Side-chain changes in a minibinder against ECs1072

The surface this binder covers is mostly helical. It runs from a patch of leucines and isoleucine edged with acidic residues, past the target's N-terminus, to a second leucine-rich region. The target is an ECs1072 family phage-associated protein from Escherichia coli, and the binder is a helical miniprotein of 82 residues. All structures and binding changes described here are computational predictions, not laboratory observations.

Target sequence: MSGNIYTLYKSHCENVGKYRGIEISGVVSSVEISKVESRATLLTLLDLVLHEHRKKFGTPYNQLNGKKALVHLILMKHHWMPKQINKMKFDELLLSIQDELTLDKISVASEHIALLQDAVDLEIATEEETSLLEAWKKYRVLLNRVDTSTAPDIEWPAIPVME

Starting binder: SEIRRRVEEMKAKARAAGAPASIIERLDTALDAYESAVKNGASEKRIQKLRQYAERSLKFAQISVFYSAMAKSGKFFANSNQ

Predicted structure:
């Protein structure tokens, strides 16, 4: 589980860094690295939210691929027409589903914690899994402290990675 | 057993998708622990918890396989402009 989210997150870090002209491995300020990581975290969570939406509402006729899942989610929540949604800037789209992004992050963290806690309780967890459990618990605490009144400039905590 | 069949099928999917080895290792650990507990007559509570862990591991593996394929393909919505 953690490896897949980490793979997705790293891909977003690379893409955001390229888009913004920032070399993660080079000499770059800690502030610029933190901004890239915060954006990559948000994009990772968006992809997770949209995956669950496709699972729930996708059909053989319309699997809600790509942006279609986001447009459909916004249509269902706000009842705006697709052509209006398609004209919105990306950050406006994220703001319109801020609650879904927040709730899904906590749900994802809780699922990881439950899996890893079971492994620890059953005495079959590796040392790496025990460390990851602690990291996911910390992440969930930080999520509950996020100040969402600063939207769209919300500072999201980084998704846990194996270190 | 039914869990063994599902684990072996999921491992094959994980290998084909290039999912992380840790996914396969978790499935093997869950299956081995469950089958050992049944064979050795562990408590019903422990067997039930090991079965639940195996079920949850299978769910996570399916998600992992999906995201490994999507990450490689670059088909995620926001991957081109951030």
């Amino acid at each position: 589980m953690s490896g897949n989210i980490y793979t997705l997150y790293k891909s977003h870090c690379e893409n955001v860094g390229k888009y913004r002209g920032i070399e993660i491995s080079g000499v770059v300020s800690s502030v610029e690295i933190s901004k890239v990581e915060s954006r990559a975290t948000l994009l990772t969570l968006l992809d997770l939210v949209l995956h669950e939406h496709r699972k729930k509402f996708g059909t053989p006729y319309n699997q809600l691929n790509g942006k279609k899942a986001l447009v459909h989610l916004i249509l269902m929540k706000h009842h705006w027409m697709p052509k209006q949604i398609n004209k919105m800037k990306f950050d406006e789209l994220l703001l319109s589903i801020q609650d879904e992004l927040t709730l899904d992050k906590i749900s994802v963290a809780s699922e990881h914690i439950a899996l890893l806690q079971d492994a620890v309780d059953l005495e079959i967890a590796t040392e790496e899994e025990t460390s990851l459990l602690e990291a996911w618990k910390k992440y969930r605490v930080l999520l509950n402290r996020v100040d969402t009144s600063t939207a769209p400039d919300i500072e999201w905590p980084a998704i846990p990675v194996m270190e | 057993s039914e869990i063994r069949r599902r684990v072996e099928e999921m491992k094959a999917k994980a290998r084909a998708a290039g999912a992380p080895a840790s996914i396969i290792e978790r499935l093997d650990t869950a299956l081995d622990a469950y089958e050992s507990a049944v064979k050795n007559g562990a408590s019903e509570k422990r067997i039930q918890k090991l079965r639940q862990y195996a079920e949850r591991s299978l769910k996570f593996a399916q998600i992992s396989v999906f995201y490994s394929a999507m990450a490689k393909s670059g088909k995620f919505f926001a991957n081109s402009n951030q």

Each variant is made from the running best, initially the starting binder, and compared with it. Every change is to the binder.

1. Q: What happens with arginine 26 to phenylalanine plus phenylalanine 77 to leucine? Arg26, in helix 2, touches target Leu115 and forms a salt bridge with Glu129. The binder's Phe77, in helix 4, sits among target residues including Leu46, Leu50, Leu70 and Phe90. A: The variant ranks lower, and its placement on the target is uncertain. Losing the charge pair or shrinking the hydrophobic side chain could each be responsible.

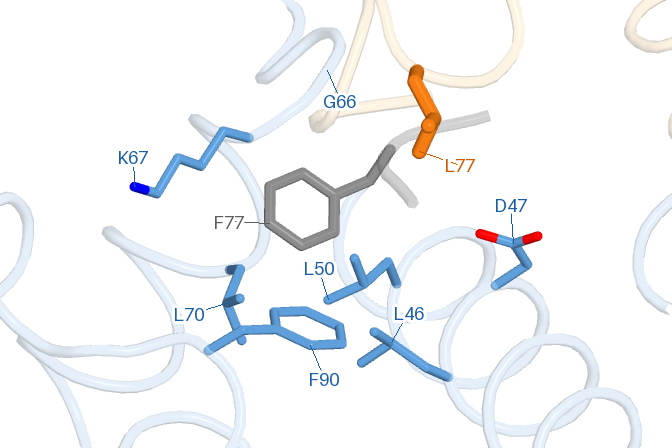
Phenylalanine 77 to leucine, overlaid on the earlier design's pose, with the old side chain gray, the new one orange and target residues including Leu46, Leu50 and Phe90 blue. Each close-up shows one of several predicted models, with close polar atoms joined by dashes; a bond that most other predictions lack is treated as absent in the text.

2. Q: How does glutamine 82 to glutamate fare? Gln82 ends the binder chain and rests against target Leu43. A: The prediction is essentially level, so the change is not kept. Glu82 lies against target Tyr19 instead, suggesting a tail that can shift at little cost.

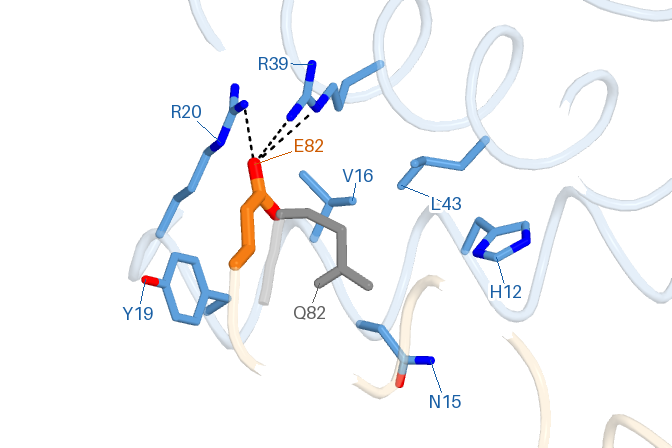
Glutamine 82 to glutamate, with target Tyr19, Arg39 and Leu43.

3. Q: What does tyrosine 53 to valine do? From helix 3, Tyr53 lies across target Leu115, Ala119, Leu122 and Ile124. A: The modelled interaction gets much weaker, and no reliable bound arrangement emerges. Valine is hydrophobic, but probably too short to cover the patch as a ring does.

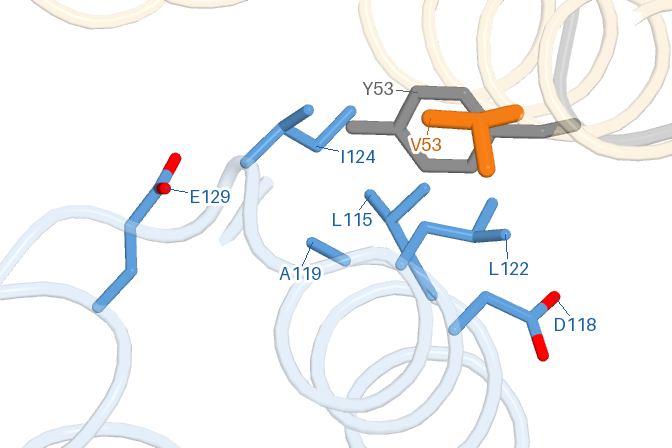
Tyrosine 53 to valine, with target Leu115, Ala119, Leu122 and Ile124.

4. Q: What about tyrosine 53 to glutamine, facing the same nonpolar patch? A: Predicted affinity is far lower, with no dependable structure to inspect. Glutamine reaches farther than valine, but its flexible, polar side chain is likely a poor substitute for an aromatic face.

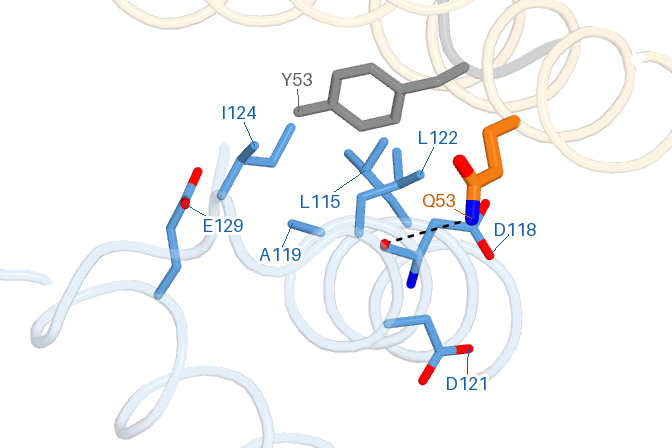
Tyrosine 53 to glutamine, with target Leu115, Asp118 and Leu122.

5. Q: What follows from leucine 50 to methionine together with phenylalanine 60 to leucine? In helix 3, Leu50 touches target Leu122, while Phe60 meets target Met1, Glu111, His112 and Leu115. A: The pair comes out behind in the prediction, and its contacts are unresolved. Loss of the ring may matter, but neither change is tested alone.

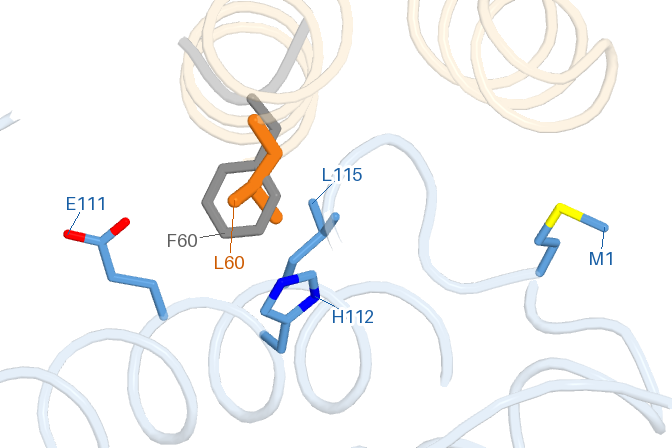
Phenylalanine 60 to leucine, with target Met1, Glu111, His112 and Leu115.

6. Q: How does arginine 26 to tryptophan compare? It replaces the side chain that reaches target Leu115 and Glu129. A: The change is expected to hurt, and the binder's position becomes unclear. Tryptophan cannot form a salt bridge, any more than phenylalanine could, so the positive charge probably matters here.

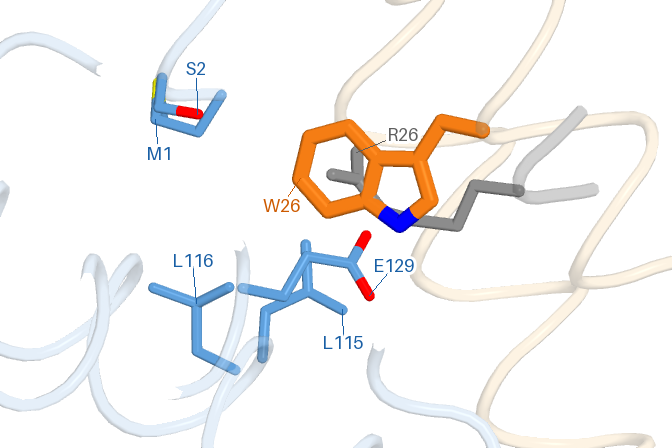
Arginine 26 to tryptophan, with target Leu115, Leu116 and Glu129.

7. Q: What comes of arginine 56 to tryptophan with tyrosine 67 to histidine, both in helix 3? Arg56 pairs with target Asp118, touches Leu115 and hydrogen-bonds to the Ala114 backbone. The binder's Tyr67 contacts target Leu8, Leu48 and His51. A: This variant ranks far lower and yields no trustworthy complex. It removes a salt bridge and shrinks a ring, and either or both could explain the drop.

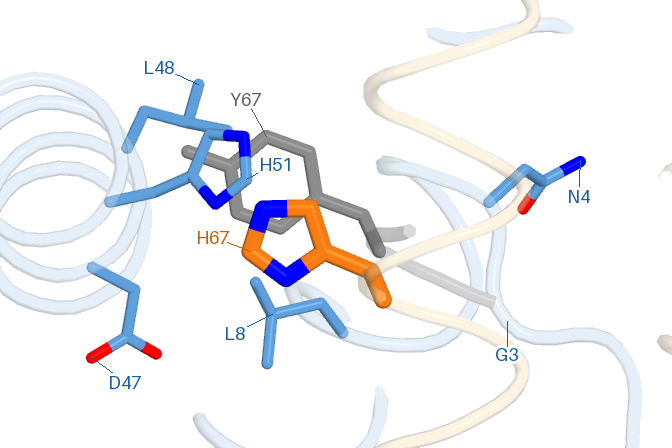
Tyrosine 67 to histidine, with target Leu8, Leu48 and His51.

8. Q: What is the effect of serine 64 to aspartate? Ser64, in helix 3, sits against Asn4 in the target's N-terminal loop. A: Predicted affinity is about the same, and serine stays. Asp64 touches target Gly3 and hydrogen-bonds with Asn4. The cost of taking water away from a charged group may cancel what those bonds offer.

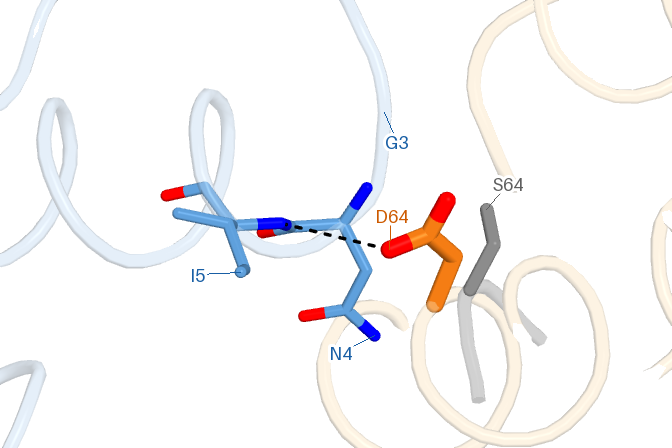
Serine 64 to aspartate, with target Gly3, Asn4 and Ile5.

9. Q: How do tyrosine 53 to glutamate and isoleucine 63 to alanine fare together? Tyr53 covers the patch around target Ala119, and Ile63 touches target Met1. A: The variant falls far behind in the prediction, without a credible bound structure. A negative charge would plausibly sit badly on a nonpolar patch with an acidic rim, though trimming Ile63 may contribute.

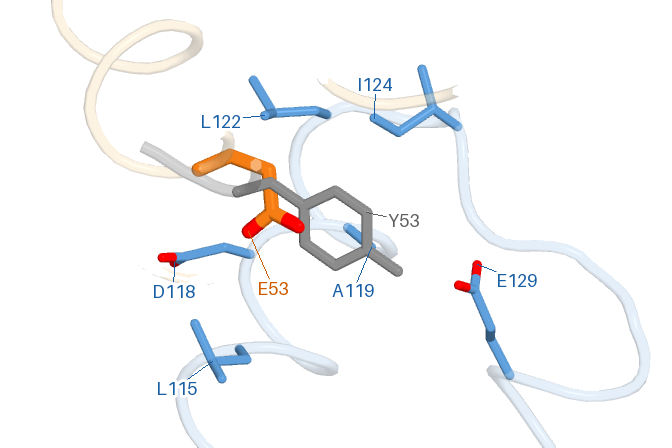
Tyrosine 53 to glutamate, with target Leu115, Asp118, Leu122 and Glu129.

10. Q: What happens with alanine 78 to leucine? Ala78, in helix 4, touches target Leu43. A: The ranking hardly moves, so alanine remains. Leu78 reaches target Leu46 and Phe90, while the binder's Phe76 loses contact with target Asp47. This looks like an even trade of contacts.

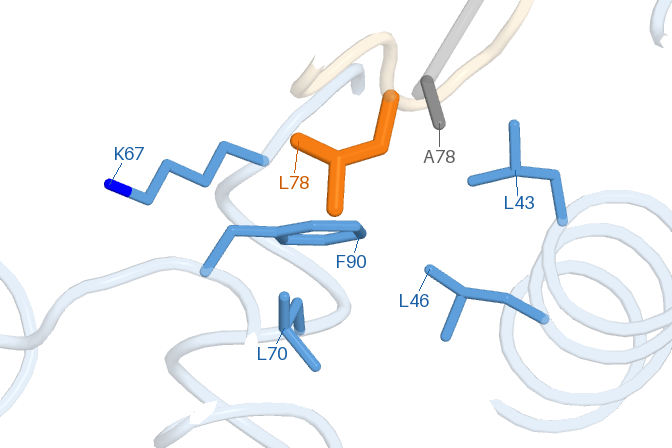
Alanine 78 to leucine, with target Leu43, Leu46 and Phe90.

11. Q: What does serine 64 to tyrosine do, where the serine meets target Asn4? A: The modelled interaction gets weaker, and the new contacts cannot be assigned reliably. There may be too little room for a ring between helix 3 and the target's loop.

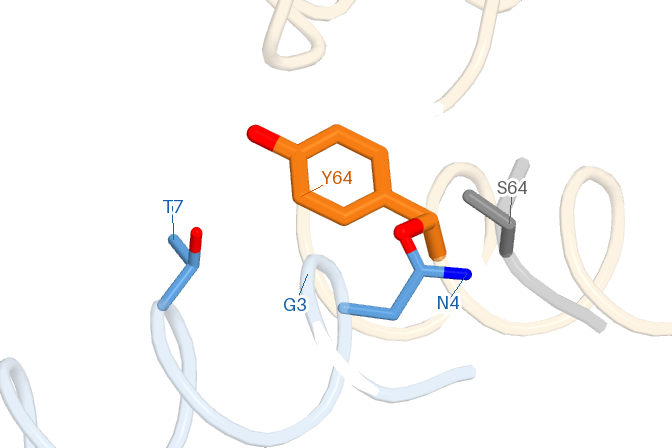
Serine 64 to tyrosine, with target Gly3, Asn4 and Thr7.

12. Q: And serine 64 to leucine, at the same contact with target Asn4? A: It ranks lower, again with an uncertain placement. Taken together, serine, aspartate, tyrosine and leucine suggest that this site suits a compact, polar side chain.

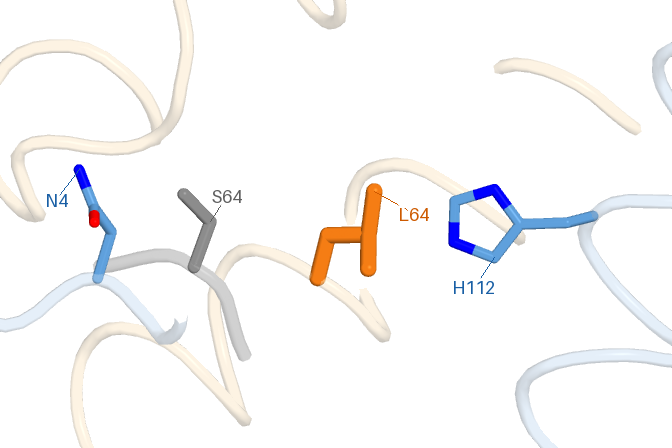
Serine 64 to leucine, with target Asn4 and His112.

13. Q: How does alanine 33 to methionine compare? Ala33, in helix 2, touches Ile124 in a target loop. A: The prediction is roughly a tie, and the change is left out. Met33 still meets Ile124. Elsewhere, contacts come and go, perhaps cancelling: binder Lys59 gains a salt bridge to target Glu111, for example, while binder Arg46 loses its hydrogen bond to the target's Leu122 backbone.

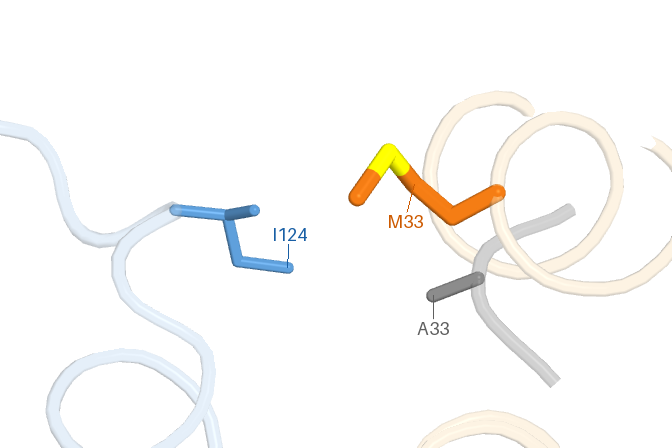
Alanine 33 to methionine, with target Ile124.

14. Q: What follows from leucine 50 to alanine with tyrosine 53 to phenylalanine? Both old residues touch target Leu122, and Tyr53 also covers target Leu115, Ala119 and Ile124. A: The pair comes out ahead in the prediction, and both changes enter the running best. Ala50 still touches Leu122, Phe53 covers the same patch plus target Asp118, and binder Lys49 gains a salt bridge to that aspartate. Less bulk beside a retained ring may let the helix settle differently, but the credit cannot be divided between the changes.

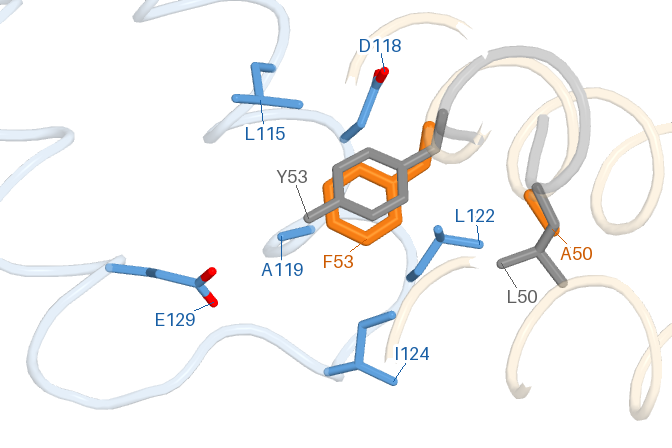
Tyrosine 53 to phenylalanine and leucine 50 to alanine, with target Leu115, Asp118, Leu122 and Ile124.

15. Q: What about alanine 33 to histidine? In the running best, Ala33 only grazes target Ile124. A: Predicted affinity is lower, so alanine stays. His33 contacts target Leu122 and Ile124, but binder Arg46 loses its hold on Leu122. Methionine also cost Arg46 its hydrogen bond, without a penalty, so the difference may lie in setting a rigid, polar ring against nonpolar residues.

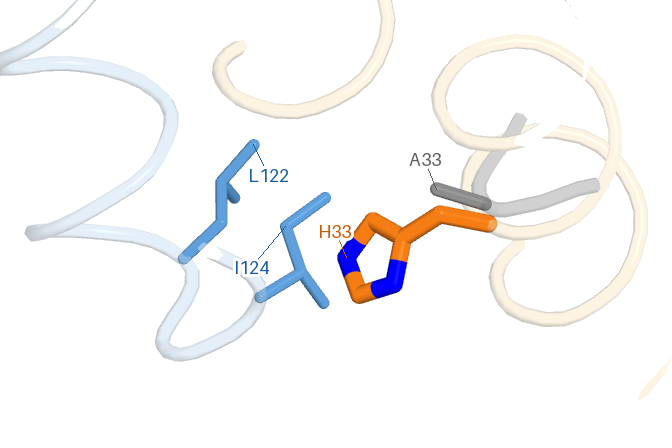
Alanine 33 to histidine, with target Leu122 and Ile124.

16. Q: What is the effect of phenylalanine 66 to glutamate? Phe66, in helix 3, leans on target His51. A: The modelled interaction gets stronger, and the change is carried forward. Glu66 hydrogen-bonds to target His51 and forms a salt bridge with Lys55. These polar partners seem to outweigh any repulsion from the target's nearby Glu52.

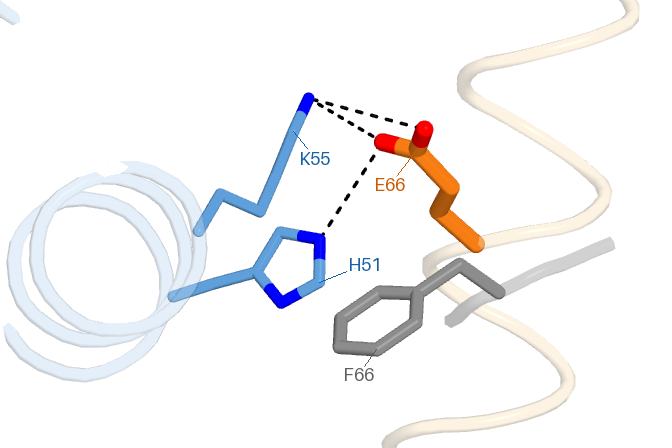
Phenylalanine 66 to glutamate, with target His51 and Lys55.

17. Q: What happens with phenylalanine 53 to tyrosine, which restores the starting residue? Phe53 contacts target Leu115, Asp118, Ala119, Leu122 and Ile124. A: The variant ranks higher and becomes the running best. Tyr53 touches the same residues, so its own contacts do not explain the gain, though binder Phe60 and Ile63 now meet target Asn4. The result hints that phenylalanine was not what helped variant 14, but the surrounding sequence differs.

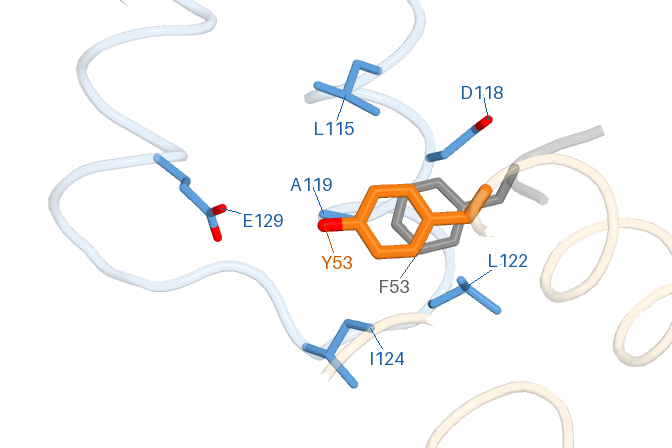
Phenylalanine 53 to tyrosine, with target Leu115, Asp118, Ala119 and Leu122.

18. Q: How do lysine 49 to arginine and serine 68 to aspartate fare together? In helix 3, Lys49 touches target Leu122 and forms salt bridges with Asp118 and Asp121, while binder Ser68 just brushes target Thr7. A: The combination is expected to hurt, and neither change is kept. Arg49 retains the lysine's partners, and Asp68 finds no lasting contact. Binder Ile63 slips away from target Asn4, but the contacts give no clear cause.

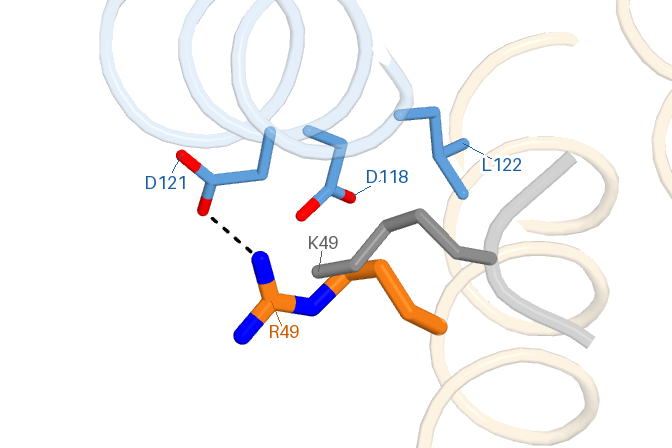
Lysine 49 to arginine, with target Asp118, Asp121 and Leu122.

The overall best is variant 17, which ranks far higher than the start and has a confidently predicted interface. Its net changes are leucine 50 to alanine and phenylalanine 66 to glutamate.

Final binder: SEIRRRVEEMKAKARAAGAPASIIERLDTALDAYESAVKNGASEKRIQKARQYAERSLKFAQISVEYSAMAKSGKFFANSNQ

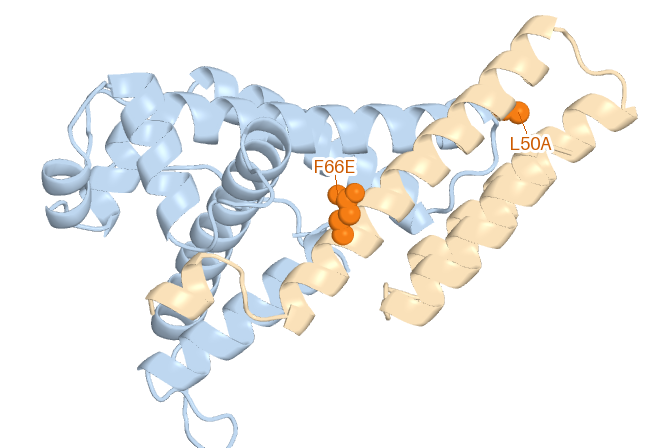
The final complex, with the target pale blue, the binder pale orange and the changed side chains, Ala50 and Glu66, as orange spheres.

The predictions favor an aromatic ring at binder position 53, preferably tyrosine, over target Leu115, Ala119, Leu122 and Ile124. Alanine suffices beside it at position 50. Around that patch, positive side chains match the acidic rim: binder Arg26 pairs with target Glu129, Lys49 with target Asp118 and Asp121, and Arg56 with target Asp118. Farther along, the predictions favor a compact polar residue at binder position 64 and glutamate at 66, facing target His51 and Lys55.

The binder's Phe60, Tyr67 and Phe77 supply further packing and look worth keeping, although each is replaced only alongside another change. The predictions argue against a non-aromatic residue at binder position 53, an aromatic one at 26, bulky hydrophobic side chains at 64 and histidine at 33.